# Designing a minibinder for the UPF0102 protein AMJ77_05700

The target is the UPF0102 protein AMJ77_05700, from Chloroflexota.

Target sequence: MKPGRRDLGAFGERVAAAHLEAKGYRIRARNFRCREGEIDIVAEDGDSLVFVEVRTRRGDAFGSPAESVTEAKERRLLTVARAYLQQHNDVPPNQRIDVVAVKLSRGRLLVVEHIEGAIADRELD

Starting binder sequence: SSEDVLEEILDILISNAPKMEMSIILDIMEAFNEIGESVKEGDGEALEKTIDKLLKVLSKVPKDIRDKLIEGLENFLAKLFEEKAKR

Predicted starting complex, target first:
């Protein structure tokens, strides 16, 4: 039985969380949602609060770089990140948005790319 | 092909991921990658060690999933050696 799109997305998010934990991050929340959208993972990396967009793809990606985020998606991520900050007072002083690309392919089952600061943190101010 | 078998193994892992710890899933995936490399390089000692490690990890997996992954391992090894013999 072939897994569906939701199974793939959930799998990719679990991989990303494991990757972050192996790097020493502490996961604060998964699938944080507000009216304007969602953030896949909220984590701490020392003195930084990190909002993580997880992108999962399977097979040979055709012309879609995993490390880039559209301008519209950037704005939505920033809006949700600001909503999180309004709801939580006990956060680290620095904030950034990262992208974690999870690639599942026929030649090598799993490759994880972690792009720190994919969206400039001045945009969060 | 061996890549087709890996694709089937990936389907099994993704579909059954909620039933397994993520660390176990990652260990399984790494073991399959290492097995492929060991056969390609002709490293029989590394191959045997990695298969033993994989089987130990699979003992922690629910039986129905374990049986499918063992069948997948057998199919993967068969395809890998078939492909190596053609070179």
């Amino acid at each position: 039985m072939k897994p569906g799109r939701r199974d793939l997305g959930a799998f990719g998010e679990r991989v990303a969380a494991a990757h972050l934990e192996a790097k020493g991050y502490r996961i604060r929340a998964r699938n944080f949602r507000c009216r304007e959208g969602e953030i896949d993972i909220v984590a701490e990396d020392g003195d930084s609060l990190v909002f993580v967009e997880v992108r999962t793809r399977r097979g040979d990606a055709f012309g879609s770089p995993a490390e880039s985020v559209t301008e519209a998606k950037e704005r939505r991520l920033l809006t949700v990140a600001r909503a999180y900050l309004q709801q939580h007072n006990d956060v680290p002083p620095n904030q950034r948005i990262d992208v974690v690309a999870v690639k599942l392919s026929r030649g090598r089952l799993l490759v994880v790319e972690h792009i720190e600061g994919a969206i400039a943190d001045r945009e969060l101010d | 092909s061996s890549e087709d078998v890996l694709e089937e193994i990936l389907d099994i892992l993704i579909s059954n991921a909620p039933k397994m710890e993520m660390s176990i899933i990652l260990d399984i995936m790494e073991a399959f990658n290492e097995i492929g490399e060991s056969v390609k390089e002709g490293d029989g000692e590394a191959l045997e060690k990695t298969i033993d490690k994989l089987l130990k990890v699979l003992s922690k997996v629910p039986k129905d999933i374990r049986d499918k992954l063992i069948e997948g391992l057998e199919n993967f090894l068969a395809k890998l050696f078939e492909e190596k013999a053609k070179r």

Every structure here, and every verdict on whether a change strengthens, weakens or preserves binding, is computed rather than measured.

1. Does S15E leave the binder holding the target better or worse than the starting design? Prediction: worse. Ser15, in the binder's first helix, only grazes the target's N-terminal Met1, Lys2 and Pro3. Glu15 still brushes Met1 and Pro3 but forms no salt bridge with Lys2. The likely problem is a charge with no partner beside two nonpolar side chains. The starting design remains the current lead.

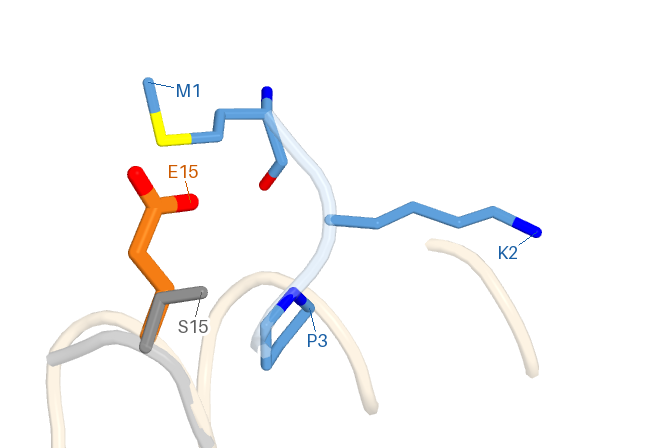
S15E beside the target's Met1, Lys2 and Pro3, with the old side chain in gray, the new one in orange and target residues in blue. Each close-up shows one of several predicted models, with close polar atoms joined by dashes; the description keeps to bonds found in a majority of the models.

2. Is D11E/L26E a favourable change for binding? Prediction: no, highly unfavourable. In the current lead, Asp11 of the first helix lies against the target's Pro3 and forms a salt bridge with its Arg58. Leu26, in the second helix, lightly touches the target's Ala18 and Leu110. The variant cannot be placed reliably on the target, so its contacts are unknown. A longer acid might misalign the bridge, or a charge might suit those greasy surroundings poorly.

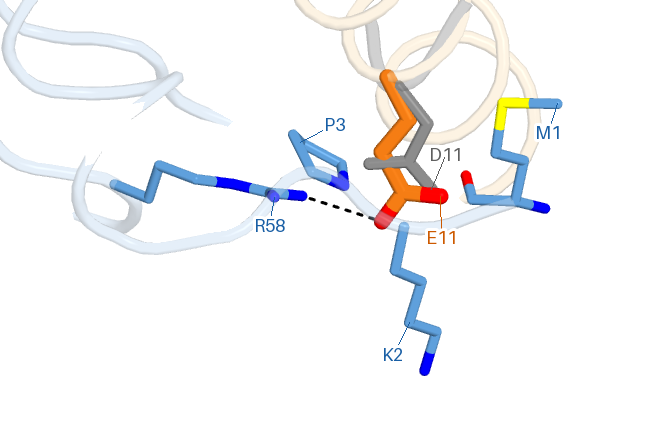
D11E with the target's Met1, Lys2, Pro3 and Arg58.

3. Is L6E likely to make the binder stickier? Prediction: yes, likely stickier. Leu6, in the first helix, rests against the target's Leu109. Glu6 keeps that contact, reaches the target's Arg106 and hydrogen-bonds to the backbone of its Gly107. Elsewhere, binder Leu10 picks up target Ser105, while binder Asp4 loses its salt bridge with Arg106. Glutamate probably suits this spot because its carbon stem can cover a leucine while its tip engages the loop. This variant becomes the current lead.

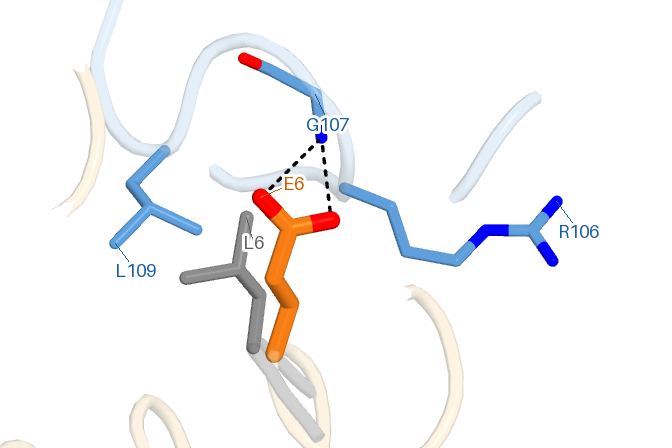
L6E with the target's Arg106, Gly107 and Leu109.

4. Does M22G bring stronger binding than the current lead's? Prediction: no, binding about matches it. Met22, in the second helix, covers Phe11, Arg14 and Val15 on a target helix, whereas Gly22 only skims the target's Arg14 and Ala18. Binder Leu13 and Leu26 now settle against target Phe11 and Ala18 respectively, which may make up for the missing side chain. The lead keeps Met22.

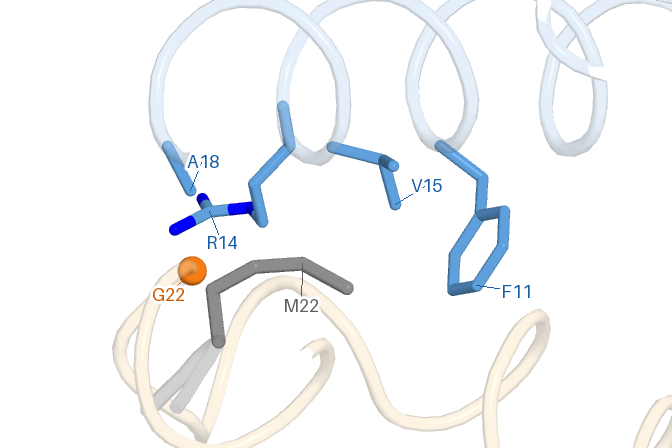
M22G with the target's Phe11, Arg14, Val15 and Ala18.

5. What happens to binding with E3L? Prediction: it is roughly unchanged. Glu3, near the start of the first helix, forms a salt bridge with the target's Arg106, while Leu3 finds no lasting contact. Binder Glu7 also lets go of Arg106, but Asp4 regains its bridge there. Neighbouring acids seem able to stand in for one another around this arginine. The substitution is not kept.

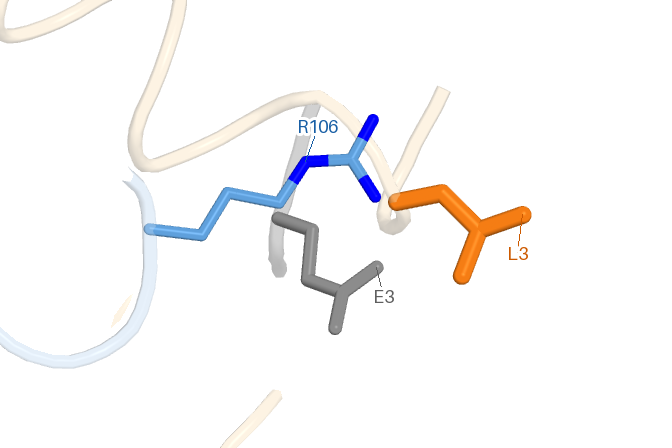
E3L with the target's Arg106.

6. Does F32Y make for better or worse binding than the current lead's? Prediction: neither, the two look about equal. Phe32, in the second helix, just reaches the target's Leu109. Tyr32 sits more fully against it, but the added hydroxyl gains no hydrogen bond to the target. A little more contact here appears to be worth little, and Phe32 stays.

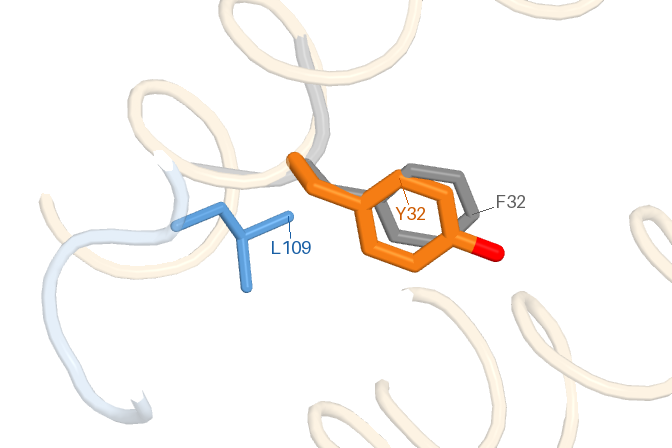
F32Y with the target's Leu109.

7. Would F32L be a favourable substitution? Prediction: it is neutral, neither helpful nor harmful. Leu32 also makes fuller contact with the target's Leu109 than Phe32 does. Binder Asp4 gains a salt bridge with target Arg106, while binder Asn33 loses its hydrogen bond to the Leu109 backbone and Leu10 leaves target Ser105. Position 32 apparently does not need an aromatic ring. The lead is unchanged.

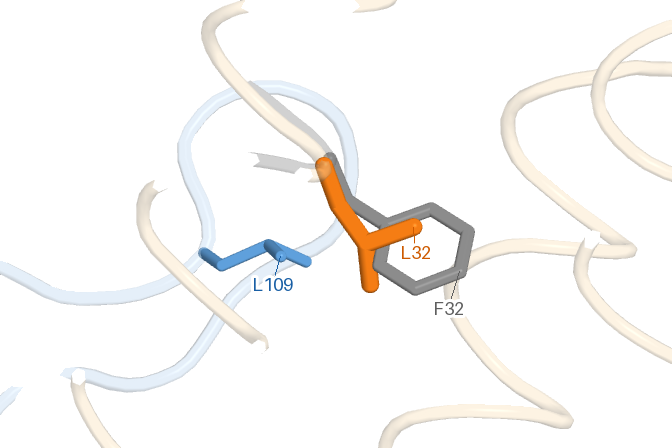
F32L with the target's Leu109.

8. Should we expect a stickier binder from E7D? Prediction: yes. Glu7, in the first helix, forms salt bridges with the target's Arg58 and Arg106, plus a backbone hydrogen bond with Arg58. Asp7 keeps the hydrogen bond and the Arg106 bridge but gives up the Arg58 bridge. New salt bridges join binder Asp4 to Arg106 and binder Glu30 to target Arg108. The shorter acid may let the binder seat itself in a way that serves its other charges better. E7D joins L6E in the current lead.

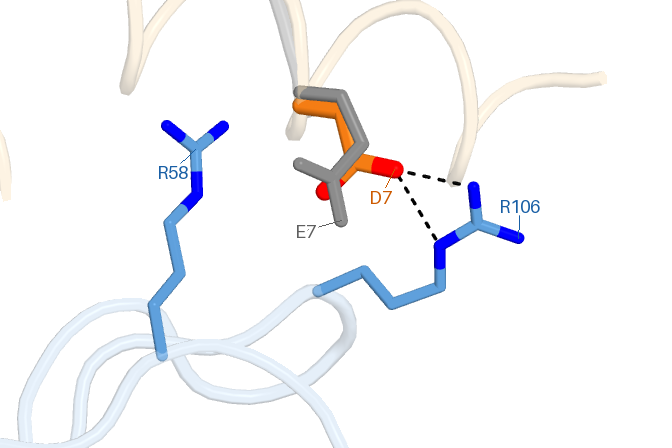
E7D with the target's Arg58 and Arg106.

9. Does P18L strengthen binding? Prediction: no, binding weakens. Pro18, at the end of the first helix, makes only glancing contact with the target's Arg14, and so does Leu18. The losses are farther away: binder Glu6 and Asp7 no longer lie against target Arg106, nor Asn33 against target Leu109. Proline's rigid ring may shape the turn that positions the two helices, though the local contacts do not explain the result. Pro18 stays.

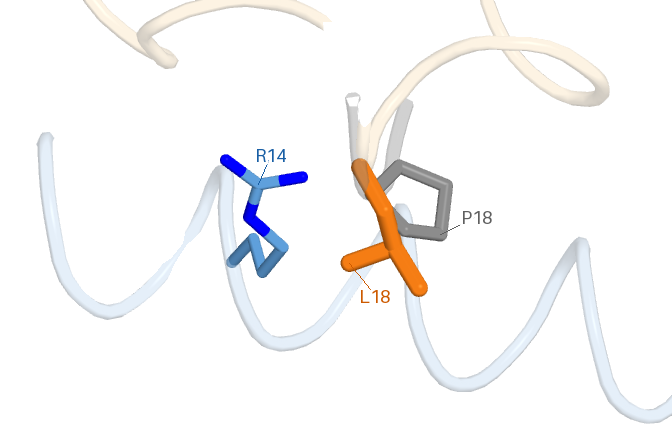
P18L with the target's Arg14.

10. What becomes of binding if we go with L10F/F32S? Prediction: it gets much weaker. Leu10, midway along the first helix, nestles among the target's Leu104, Ser105 and Leu109, but Phe10 retains only Leu104. Ser32 loses the light touch that Phe32 has on Leu109. Binder Glu6 also loses its hold on target Arg106, Gly107 and Leu109. A bulky ring could be pushing the helix away, but the small, polar serine may contribute too. Neither is kept.

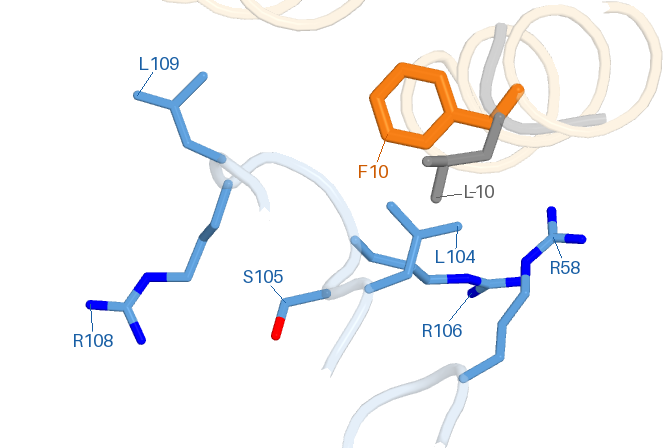
L10F with the target's Arg58, Leu104, Ser105, Arg106, Arg108 and Leu109.

11. Is binding better or worse with A46K? Prediction: neither, it looks about the same. Position 46 is in the binder's third helix, and neither alanine nor lysine makes a persistent contact with the target from there. Binder Leu10 adds a contact with target Arg58, to no evident benefit. The new charge is presumably too remote to matter, and the lead keeps Ala46.

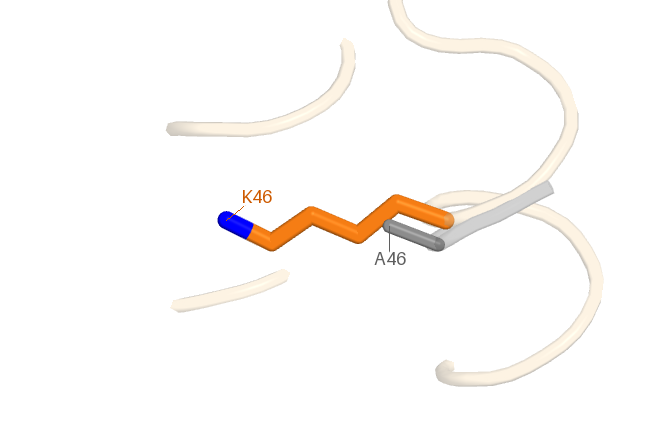
A46K, with no target residue close enough to be drawn.

12. Does L10I/A17V count as a favourable change? Prediction: no, it is very unfavourable. Ile10 keeps leucine's contacts with the target's Leu104 and Leu109, trading Ser105 for Arg58. Late in the first helix, Ala17 touches target Phe11 and makes a backbone hydrogen bond with target Arg14. Val17 touches both residues but lacks that bond, and binder Met20 loses its own backbone bond to Arg14. Both new side chains branch close to the backbone, which can be awkward in a tightly seated helix. Either could be responsible, and both are dropped.

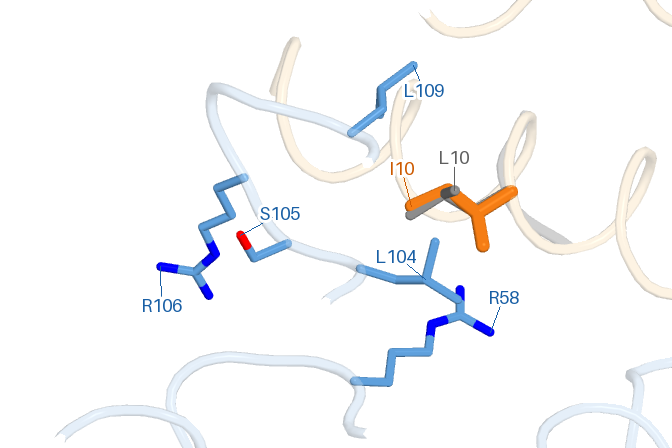
L10I with the target's Arg58, Leu104, Ser105, Arg106 and Leu109.

13. Is L13I/P18A likely to add stickiness? Prediction: no, the binder is likely less sticky. Leu13, in the first helix, only grazes the target's Phe11, and Ile13 meets it more fully. Ala18 brushes target Arg14 much as Pro18 does. These contacts do not account for the decline. Losing the proline would fit the P18L result, but the isoleucine cannot be ruled out. The lead stands.

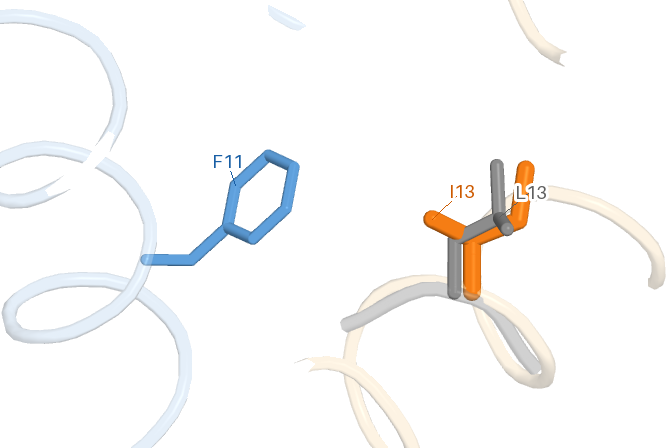
L13I with the target's Phe11.

14. Does E3K/D7N yield stronger binding than the current lead's? Prediction: no, binding weakens sharply. Glu3 lies against the target's Arg106, whereas Lys3 only skims its Ser105. Asn7 keeps the backbone hydrogen bond with target Arg58 and adds a hydrogen bond to Ser105, but loses the Arg106 salt bridge. Binder Glu6 also loses its bond to target Gly107. Removing two acids and adding a positive charge probably suits this arginine-rich surface badly, though the two effects cannot be separated. The pair is discarded.

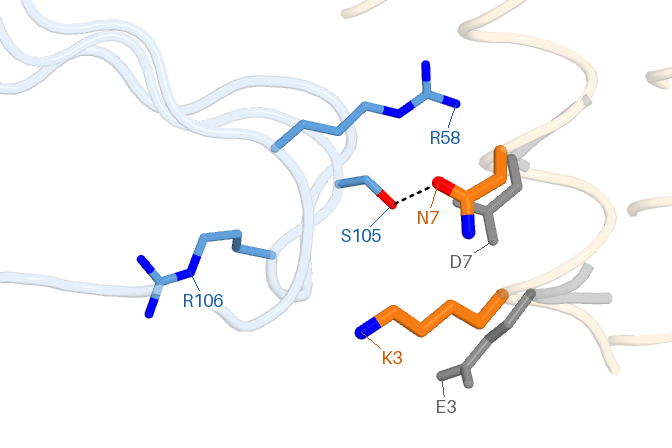
D7N and E3K with the target's Arg58, Ser105 and Arg106.

15. What does L13W do to binding? Prediction: it becomes far weaker. Leu13 has only slight contact with the target's Phe11, and with Trp13 no dependable arrangement of the complex emerges. There are therefore no new contacts to interpret. One possibility is that the large indole ring crowds the interface or the binder's own core. Leu13 stays.

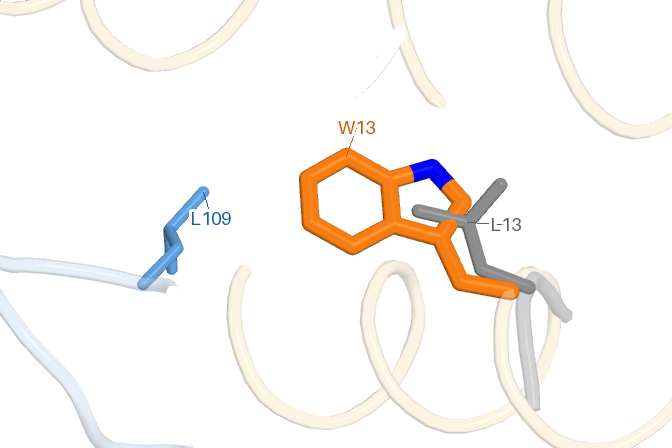
L13W with the target's Leu109.

16. Does S15L/N33D leave binding better or worse than in the current lead? Prediction: better. Where Ser15 grazes the target's Met1, Lys2 and Pro3, Leu15 lies firmly against them. In the second helix, Asp33 keeps asparagine's contacts with target Arg108 and Leu109, including the hydrogen bond to the Leu109 backbone. It also forms a salt bridge with Arg108, as binder Glu30 loses its own, and binder Asp7 gains a bridge to target Arg58. Nonpolar cover and a matched charge are both plausible gains, so neither gets sole credit. Both enter the current lead.

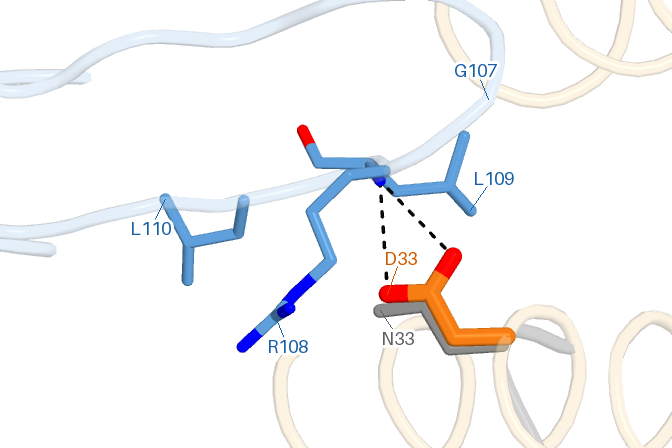
N33D with the target's Gly107, Arg108, Leu109 and Leu110.

17. Is D4K favourable for binding? Prediction: it is neutral. Asp4, early in the first helix, forms a salt bridge with the target's Arg106, while Lys4 holds no regular contact with the target. Binder Asp7 comes to rest against Arg106 and loses its bridge to target Arg58. Reversing this charge may cost little because Glu6 and Asp7 remain nearby and the flexible lysine can turn away. The lead keeps Asp4.

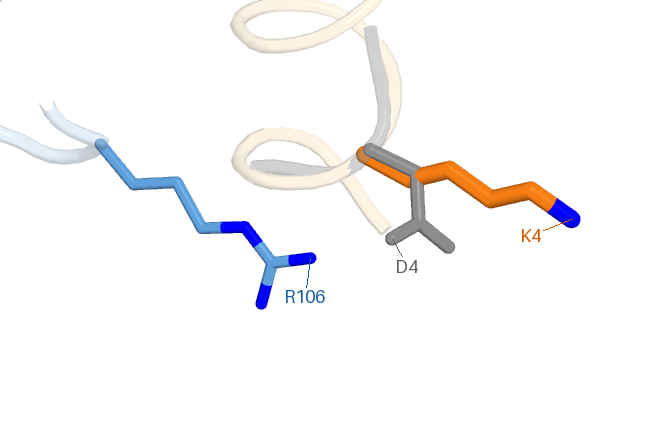
D4K with the target's Arg106.

18. Is D4Y likely to give a stickier binder? Prediction: no, binding is likely unchanged. Tyr4 lies against the target's Arg106 in place of the Asp4 salt bridge, a reasonable pairing for an aromatic ring. Binder Asp7 also gains contact with Arg106, while Glu3 loses it and Glu6 loses its hydrogen bond to target Gly107. Together with D4K, this suggests that the Asp4 bridge is dispensable. The substitution is not adopted.

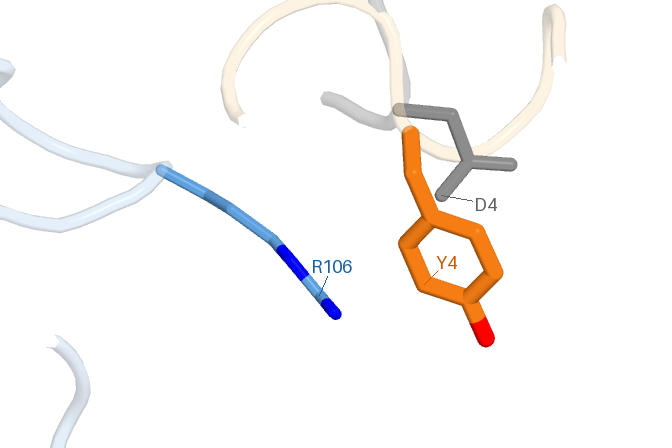
D4Y with the target's Arg106.

The best design overall carries L6E/E7D/S15L/N33D. It is predicted to bind far better than the starting design, and its interface is modelled with confidence.

Final binder sequence: SSEDVEDEILDILILNAPKMEMSIILDIMEAFDEIGESVKEGDGEALEKTIDKLLKVLSKVPKDIRDKLIEGLENFLAKLFEEKAKR

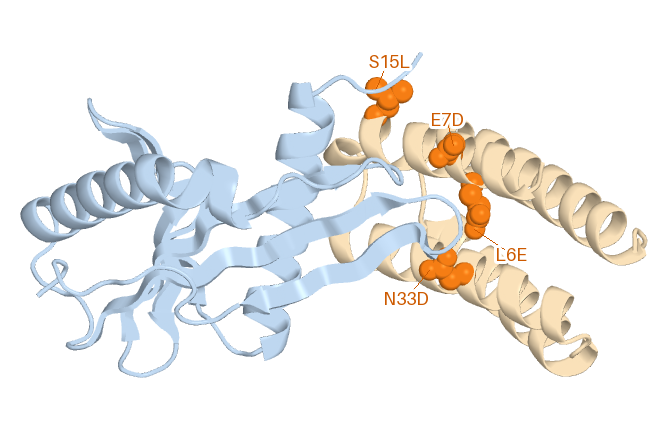
The whole final complex, with the target in pale blue, the binder in pale orange and the side chains that differ from the start as orange spheres.

The predictions favor a binder that pairs a nonpolar centre with acids facing the target's arginines. Binder Leu10 meets target Leu104 and Leu109, while Ile14, Ile25 and Met29, which were never varied, gather around target Phe11. The acidic side chains are Glu6, reaching the Gly107 backbone; the short Asp7, between Arg58 and Arg106; and Asp11, bridging Lys2 and Arg58. Leucine at position 15, over the target's N-terminus, and aspartate at 33, beside its Arg108, are favored as a pair.

The predictions also favor keeping Pro18 and the small Ala17, in the stretch where the binder's backbone hydrogen-bonds to target Arg14. Positions 3, 4, 22, 32 and 46 tolerate the single substitutions tried, with no predicted gain. They argue against glutamate at 15, tryptophan at 13 and making the first helix less acidic with E3K/D7N. D11E/L26E and both replacements of Leu10 are also best avoided, although each was seen only as a double substitution.